# Designing a nanobody against the putative lipoprotein VirB7

The target is the type IV secretion system putative lipoprotein VirB7 from Flavobacteriaceae.

Target sequence: MKKIFLLFFSLALLTSCSSDDDGGTSGDDKILGKWFVTEINNTGAFPIEINDCNRQSFIDFKSDFTADSALYAEENGECNVDNSENDDWSSLGDSRYRFVIPFEGIGAQAGRADFNADLTEFIFYPDFLAGQNTNIVFEKR

Starting nanobody, numbered sequentially along the chain: QVQLQESGGGLVQAGGSLRLSCAASGNTDSIKFVGWYRQAPGKEREFVAAIVSTGRTMYADSVKGRFTISRDNAKNTVYLQMNSLKPEDTAVYYCASNGLEYWGQGTQVTVSS

A model of the two together, with the target as the first chain:
Amino acid sequence: MKKIFLLFFSLALLTSCSSDDDGGTSGDDKILGKWFVTEINNTGAFPIEINDCNRQSFIDFKSDFTADSALYAEENGECNVDNSENDDWSSLGDSRYRFVIPFEGIGAQAGRADFNADLTEFIFYPDFLAGQNTNIVFEKR
Amino acid sequence: QVQLQESGGGLVQAGGSLRLSCAASGNTDSIKFVGWYRQAPGKEREFVAAIVSTGRTMYADSVKGRFTISRDNAKNTVYLQMNSLKPEDTAVYYCASNGLEYWGQGTQVTVSS
């Protein structure tokens, strides 16, 4: 009885799947999703007080490099959307981002985002207030 | 796409006043934020004052009550009125816009005692 040689080299298992991974890079960014403004610290130069109404303000970062934002404000005792926008955001590398801060008239600002380990919070240090100790706390809900 | 040009710097005695101008040209409709910054020799650049599109103003504590930022929309120009000037206000003053993407060339302010 002659032994039949198993010649099937596992060559089909050498499929390089690496070509598909490039399309998911923006989908992996820590900043993706909906984040609410919960604190603004050291507001001497940036005098905005967070209250029960405006802490509903958010920015929702999409994988297509757009973001939806809404500013909530109280008027006549009612909390309503005061402004909503769709604008571009970008990653600048090294945990730095540019996006429209969801407050009146500030526009797009660059800064460093320090994420916690659970990706439920980041603290944003905006460049335009460099030398001031101001930061903005965003929470994911 | 945005060009910024400062003017109005110079030499002034302590207690004096100067008015700086930041004239914008190019795609000025995109401007939401204009800030003034200063850098003294051997120091880091620091924030001085800013005005946003809604007219809200911001000031560093060191200049509150002495400096006033304002905007003339018809001229696309932001002003920094500097009163009660001190030797420690001596610096090159820069205006910047659009998240610090655009900067002017700077104007020297020197306050002598």

All structures and outcomes here are computed predictions, not measurements.

## Step 1: phenylalanine 33 to glutamine, valine 52 to arginine

The binder's Phe33, in CDR1, rests on target Phe128, while its Val52, in CDR2, lies against target Gly105 and Ile106. Calculations indicate that these swaps strongly disfavor complex formation, so the starting design remains the parent, the best so far.

The nanobody adopts a different pose. Gln33 hydrogen-bonds to the backbone of target Gly105, and Arg52 forms a salt bridge with target Glu104. These polar links probably fail to repay the lost hydrophobic packing.

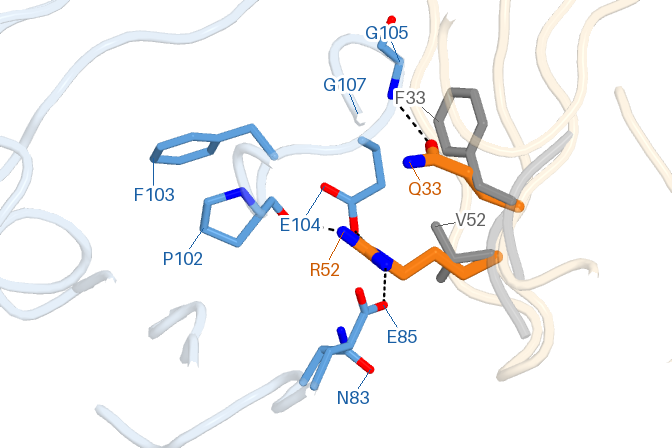
Binder Gln33 and Arg52 near target Glu104 and Gly105, with the old binder overlaid on the new pose (old side chains gray, new orange, target blue). These views use one predicted model apiece and draw its polar contacts as dashes; the discussion ignores those that don't recur across predictions.

## Step 2: tyrosine 59 to proline, leucine 100 to isoleucine, glutamate 101 to aspartate

The binder's Tyr59, in CDR2, grazes target Gly44 and Ala45. In CDR3, Leu100 contacts target Asp127 and Phe128, and Glu101 only brushes target Arg98. The predicted effect on binding is positive, and this variant becomes the parent.

Pro59 and Ile100 keep their predecessors' contacts, but Asp101 forms a salt bridge with target Arg98. The shorter acid may position its charge better, although binder Phe33 also gains contact with target Ile106.

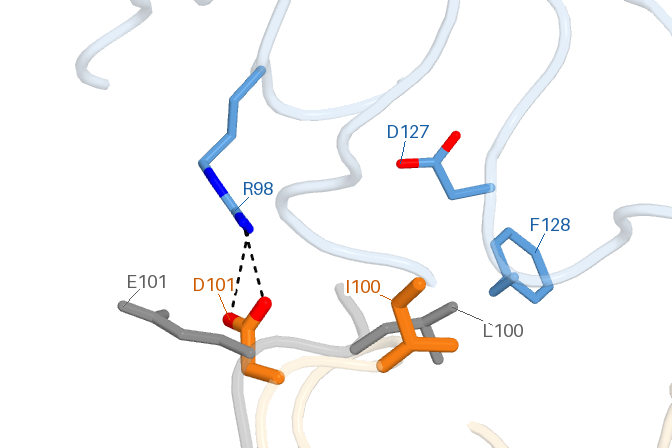
The swaps to binder Ile100 and Asp101, with target Arg98, Asp127 and Phe128.

## Step 3: threonine 54 to arginine, arginine 56 to isoleucine, aspartate 101 to glutamine

In the binder's CDR2, Thr54 touches target Glu104 and Arg56 skims target Pro47; Asp101 holds the salt bridge. This variant is predicted to bind more weakly than the parent and is dropped.

Ile56 settles on target Pro47 and Arg54 stays against target Glu104, but neutral Gln101 cannot keep the salt bridge. That loss may contribute, as may a lost backbone hydrogen bond between binder Ser53 and target Gly105.

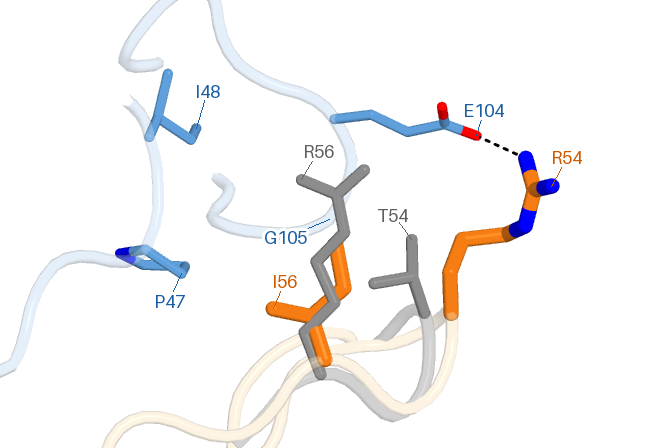
The swaps to binder Arg54 and Ile56, with target Pro47, Ile48 and Glu104.

## Step 4: threonine 54 to asparagine, arginine 56 to tryptophan

Again, binder Thr54 starts against target Glu104, with Arg56 hardly reaching target Pro47. The pair is predicted to be roughly binding-neutral, and the parent stays.

Asn54 keeps the contact, and Trp56 covers target Pro47 and Ile48. Binder Val52 loses its packing on target Ile106, however, perhaps cancelling any benefit from the large ring.

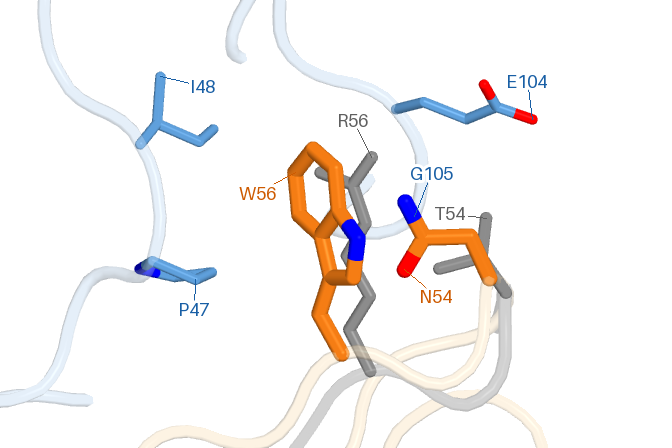
The swaps to binder Asn54 and Trp56, with target Pro47, Ile48 and Glu104.

## Step 5: threonine 54 to lysine, methionine 58 to valine

Binder Thr54 meets target Glu104, while Met58, also in CDR2, spans target Ala45, Phe46, Pro47 and Phe128. Calculations indicate that the swaps strongly disfavor binding, and both are discarded.

No reliable pose emerges. Short, branched valine plausibly cannot bridge two target loops as methionine does, though Lys54 may share the blame.

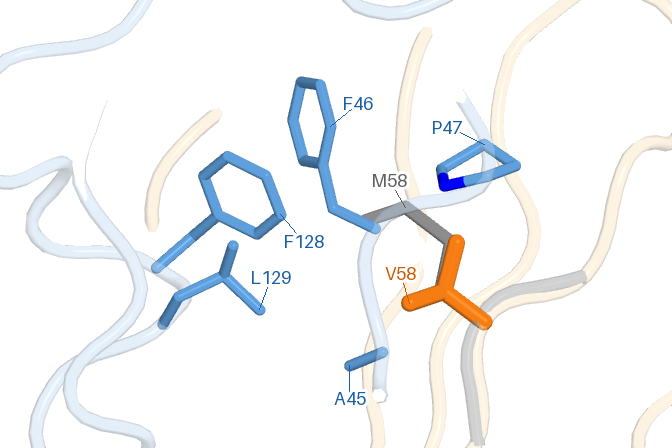
The swap to binder Val58, overlaid on the parent's pose, with target Ala45, Phe46, Pro47 and Phe128.

## Step 6: arginine 56 to phenylalanine, proline 59 to tyrosine

Binder Arg56 has only a glancing contact with target Pro47, as Pro59 does with target Gly44 and Ala45. The computed effect on binding is positive, making this the new parent.

Phe56 lies against target Phe46, Pro47 and Glu104, while the restored Tyr59 remains peripheral. A flat ring on this largely nonpolar patch is the likelier source of the gain.

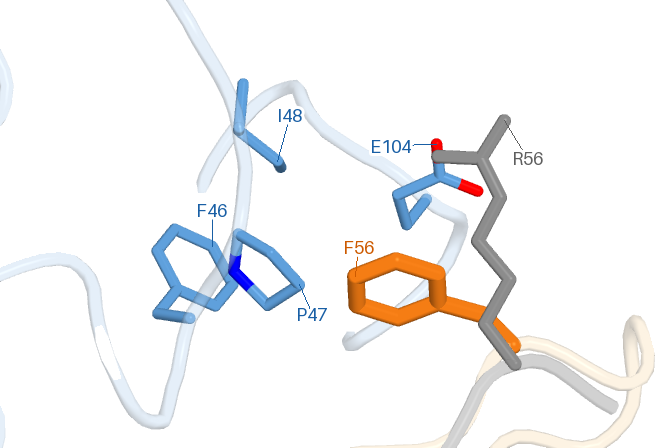
The swap to binder Phe56, with target Phe46, Pro47, Ile48 and Glu104.

## Step 7: phenylalanine 33 to arginine, valine 52 to isoleucine, isoleucine 100 to leucine

Binder Phe33 now contacts target Ile106, Gln109 and Phe128. Val52 lightly touches target residues 104 to 106, and Ile100 meets target Asp127. The variant's predicted binding is far weaker than the parent's, so it is dropped.

The complex cannot be modelled with confidence. Placing charged Arg33 among hydrophobic side chains is a likely problem, but the three swaps cannot be separated.

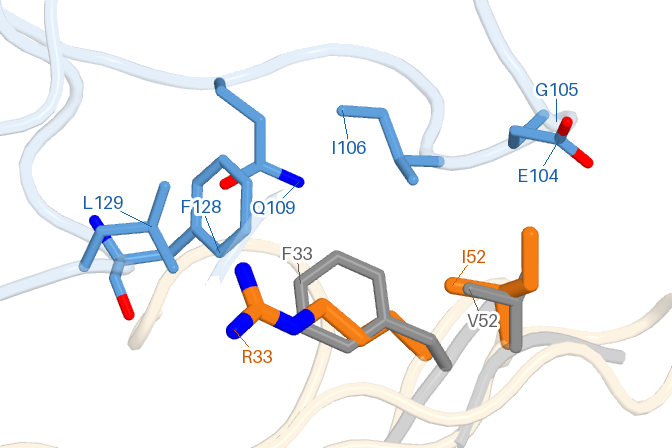
The swaps to binder Arg33 and Ile52, overlaid on the parent's pose, with target Ile106, Gln109 and Phe128.

## Step 8: phenylalanine 33 to leucine, serine 53 to lysine

Binder Phe33 sits against target Ile106, Gln109 and Phe128, whereas Ser53, in CDR2, has no lasting contact. Together the swaps are a predicted gain for binding, and both pass into the new parent.

Leu33 retains only target Phe128, and Lys53 finds no stable partner. Leucine preserves the hydrophobic character, but the contacts do not explain the improvement.

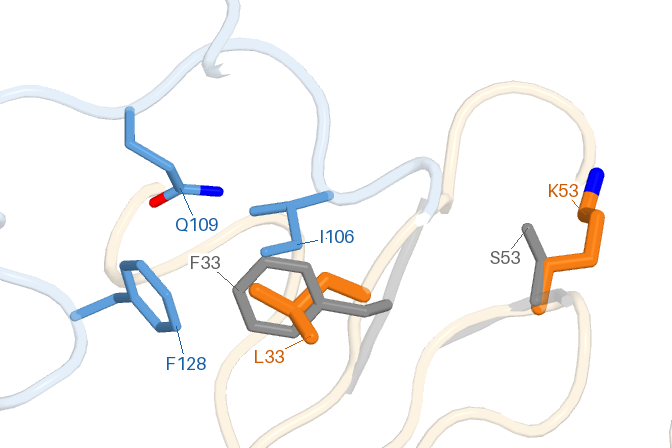
The swaps to binder Leu33 and Lys53, with target Ile106, Gln109 and Phe128.

## Step 9: leucine 33 to threonine, glycine 99 to alanine

Binder Leu33 leans on target Phe128, and Gly99, in CDR3, skims target Gln109 and Phe128. Calculations indicate that the pair strongly disfavors complex formation, and the parent stands.

No dependable pose is found. Threonine may be too small and polar to cover target Phe128, or alanine may crowd a spot that suits glycine.

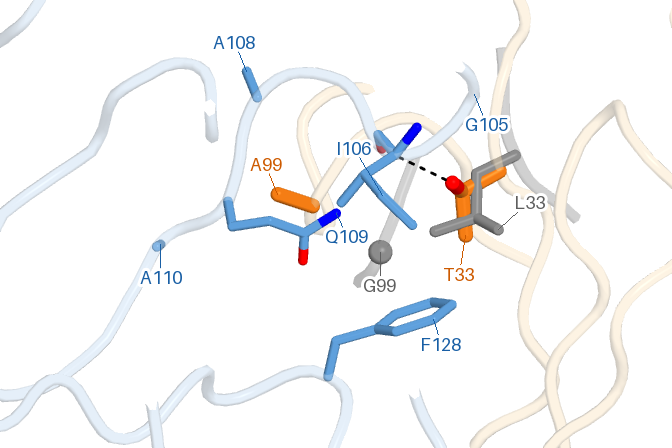
The swaps to binder Thr33 and Ala99, with target Ile106, Gln109 and Phe128.

## Step 10: leucine 33 to phenylalanine, valine 52 to isoleucine, tyrosine 59 to isoleucine

Binder Leu33 contacts target Phe128, Val52 contacts target Ile106, and Tyr59 grazes target Gly44 and Ala45. The predicted effect on binding is negative, and nothing is kept.

Phe33 reaches both target Ile106 and Phe128, and Ile59 stays peripheral. Ile52 loses target Ile106 and only brushes Glu104 and Gly105, suggesting that the larger side chain fits less well.

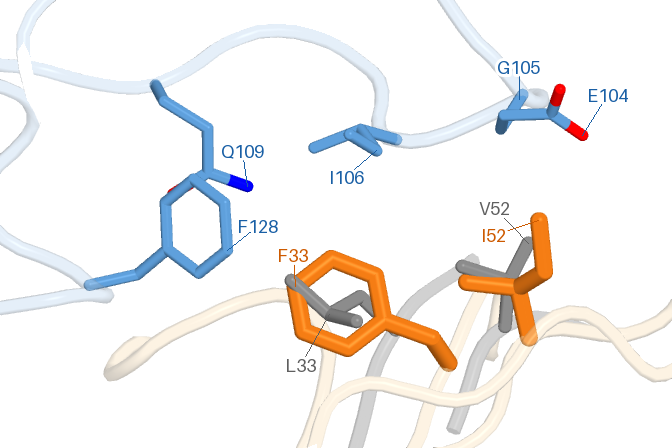
The swaps to binder Phe33 and Ile52, with target Glu104, Gly105, Ile106 and Phe128.

## Step 11: lysine 32 to tyrosine, leucine 33 to phenylalanine

In the binder's CDR1, Lys32 skims target residues 105 to 107, and Leu33 rests on target Phe128. The variant is predicted to bind about as strongly as the parent, which is retained.

Tyr32 lies along target residues 106 to 108 and hydrogen-bonds to target Arg98 and the Ala108 backbone. Phe33 keeps target Phe128. The added contacts bring no clear benefit, possibly because returning to Phe33 offsets them.

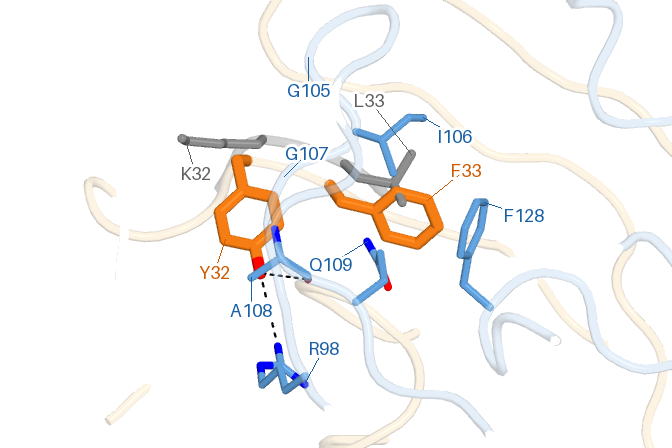
The swaps to binder Tyr32 and Phe33, with target Arg98, Ile106, Ala108 and Phe128.

## Step 12: phenylalanine 56 to arginine, asparagine 98 to isoleucine

Binder Phe56 covers target Pro47, Ile48 and Glu104. Binder Asn98, in CDR3, lightly touches target Arg98, Ala108 and Gln109. The swaps are a large predicted loss for binding and are discarded.

Arg56 forms a salt bridge with target Glu104, and Ile98 reaches target Phe128. These apparently cannot replace the ring's packing and binder Asp101's salt bridge, which also disappears.

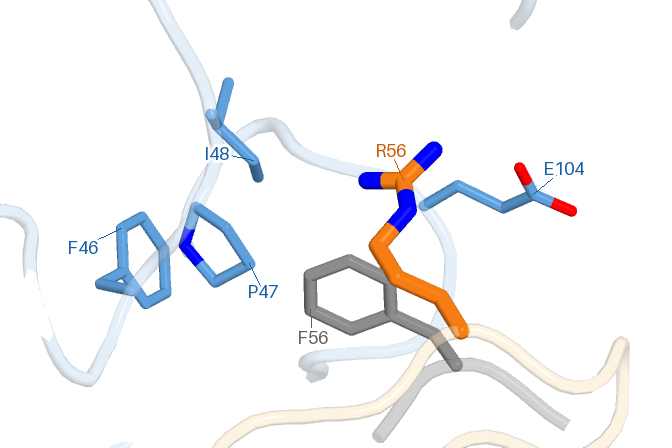
The swap to binder Arg56, with target Pro47, Ile48 and Glu104.

## Step 13: valine 52 to isoleucine, phenylalanine 56 to serine

Binder Val52 sits on target Ile106, and Phe56 on target Pro47, Ile48 and Glu104. Calculations indicate that these swaps strongly disfavor binding, leaving the parent in place.

Ile52 shifts to target Gly105, and Ser56 keeps only target Pro47. Both target isoleucines lose a hydrophobic partner, which probably accounts for much of the drop.

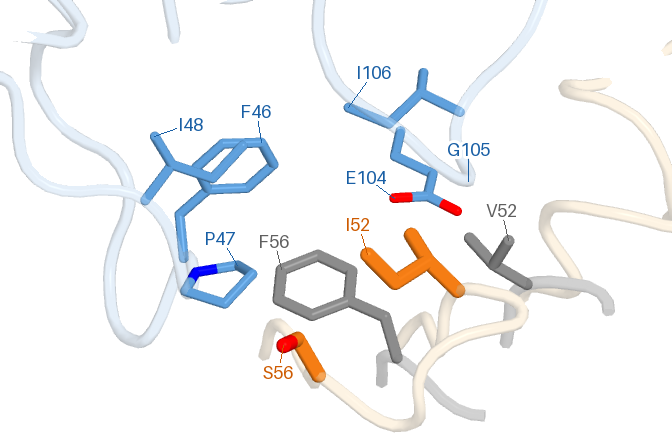
The swaps to binder Ile52 and Ser56, with target Pro47, Ile48, Gly105 and Ile106.

## Step 14: phenylalanine 56 to arginine, isoleucine 100 to asparagine, aspartate 101 to tyrosine

Binder Phe56 occupies the patch around target Pro47, Ile100 touches target Asp127, and Asp101 pairs with target Arg98. The modelled effect on binding is strongly negative, and the variant is dropped.

Asn100 meets target Phe128, but Arg56 only grazes target Pro47 and Ile48, and Tyr101 scarcely reaches target Arg98. Losing the ring and the charge pair together is the likely cause.

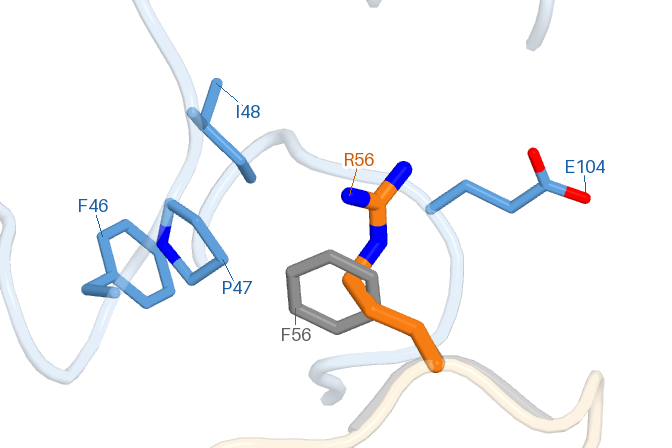
The swap to binder Arg56, with target Phe46, Pro47, Ile48 and Glu104.

## Step 15: lysine 32 to proline, phenylalanine 56 to methionine

Binder Lys32 brushes target residues 105 to 107, while Phe56 contacts target Pro47, Ile48 and Glu104. Predicted binding is weaker in this variant, so the parent stays.

Pro32 presses on target Ile106 and Gly107, and Met56 reaches target Pro47, Ile48 and Ile106. Flexible methionine may be an imperfect substitute for a rigid ring, or proline may strain CDR1.

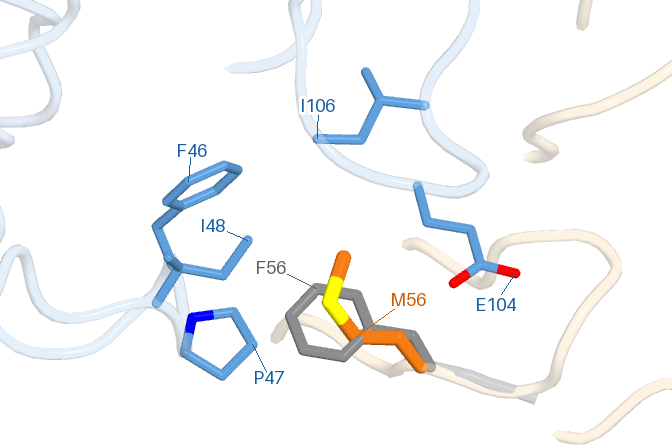
The swap to binder Met56, with target Pro47, Ile48 and Ile106.

## Step 16: phenylalanine 56 to serine, tyrosine 59 to methionine, glycine 99 to leucine

Binder Phe56 lies on the patch around target Pro47. Tyr59 skims target Gly44 and Ala45, and Gly99 skims target Gln109 and Phe128. The trio is a large computed loss for binding and is discarded.

Neither Ser56 nor Leu99 holds a contact, and Met59 stays marginal. The missing ring probably matters, and leucine's bulk may add to the cost.

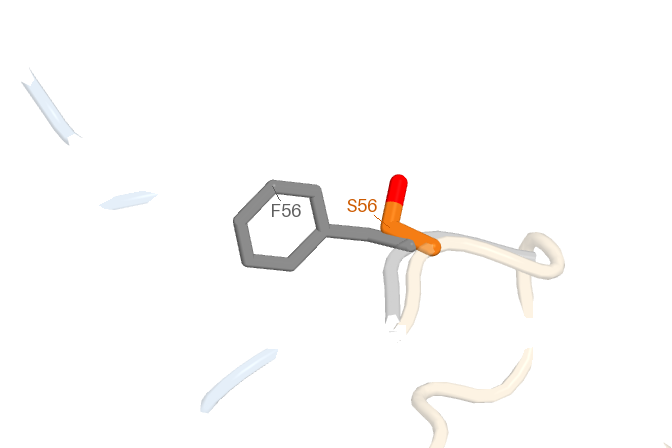
The swap to binder Ser56, with the old binder overlaid on the new pose and no target residue close enough to draw.

## Step 17: tyrosine 59 to leucine, asparagine 98 to phenylalanine, aspartate 101 to glycine

Binder Tyr59 grazes target Gly44 and Ala45, Asn98 brushes target Arg98, Ala108 and Gln109, and Asp101 supplies the salt bridge. Calculations indicate that the swaps disfavor complex formation, and none is kept.

Leu59 changes little, while Phe98 meets target Phe128 and makes a backbone hydrogen bond to target Gln109. Gly101 gives up the salt bridge, and binder Tyr37 loses its hydrogen bond to the target's Phe128 backbone. These losses seem to outweigh the additions.

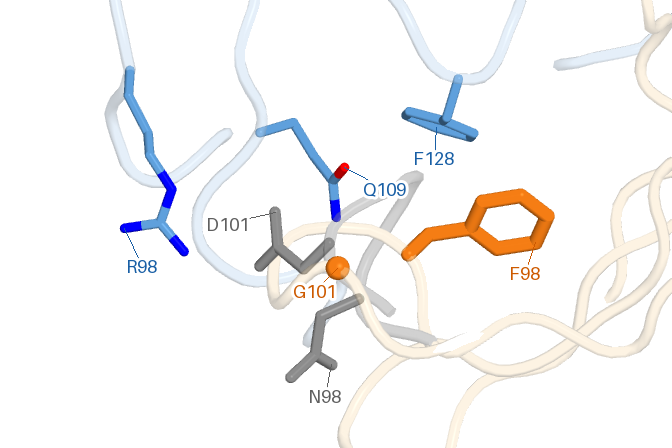
The swaps to binder Phe98 and Gly101, with target Arg98, Gln109 and Phe128.

## Step 18: phenylalanine 56 to serine, asparagine 98 to aspartate

Binder Phe56 covers target Pro47, Ile48 and Glu104, and Asn98 lies loosely beside target Arg98, Ala108 and Gln109. The predicted effect on binding is strongly negative, and the parent stands.

Ser56 retains only target Pro47. Asp98 remains as loosely engaged as asparagine, forming no salt bridge with target Arg98, so the lost ring is the likelier explanation.

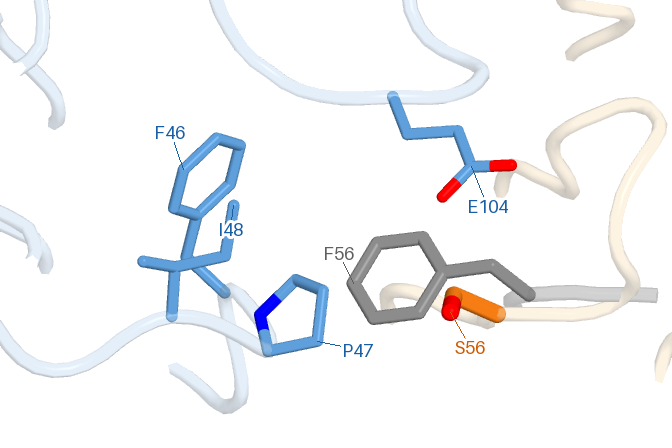
The swap to binder Ser56, with target Phe46, Pro47, Ile48 and Glu104.

## The final design

The best design overall comes from step 8. It differs from the start at Leu33, Lys53, Phe56, Ile100 and Asp101, and is predicted to bind far better, with a confidently modelled interface.

Final sequence: QVQLQESGGGLVQAGGSLRLSCAASGNTDSIKLVGWYRQAPGKEREFVAAIVKTGFTMYADSVKGRFTISRDNAKNTVYLQMNSLKPEDTAVYYCASNGIDYWGQGTQVTVSS

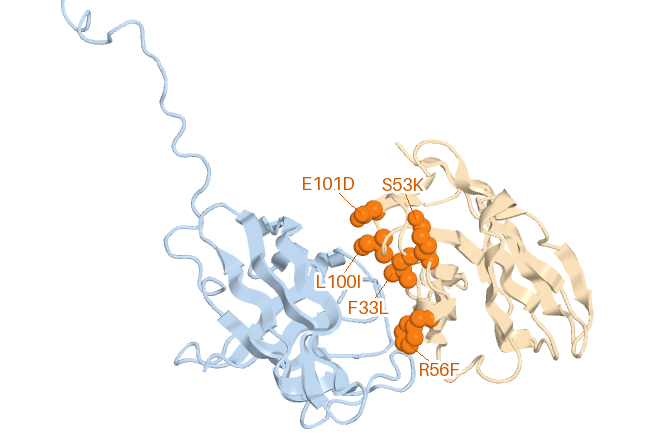
The whole final complex, with the target pale blue, the binder pale orange and side chains that differ from the start as orange spheres.

## What this target wants from a binder

The predictions favor hydrophobic cover for target Phe128, supplied by binder Leu33, Tyr37 and Met58. Position 33 accommodates leucine or phenylalanine, and long methionine at 58 also reaches target Ala45 and Phe46. The framework contributes throughout this region: binder Tyr37, Phe47 and Lys64 hydrogen-bond to the backbone of target Phe128, Ala130 and Gly44, respectively.

They also favor phenylalanine at binder position 56, over target Pro47 and Ile48, and compact valine at 52, against target Ile106. In CDR3, they favor aspartate at 101 to pair with target Arg98, alongside Ile100 against target Asp127.

The modelled results argue against polar or charged residues at binder position 33, serine or arginine at 56, enlarging Val52 or Gly99, shortening Met58, and removing the acid at 101. Because the swaps come in groups, each preference is an inference. Here, extra contacts alone do not assure better predicted binding, especially when they displace hydrophobic packing or the Asp101 salt bridge.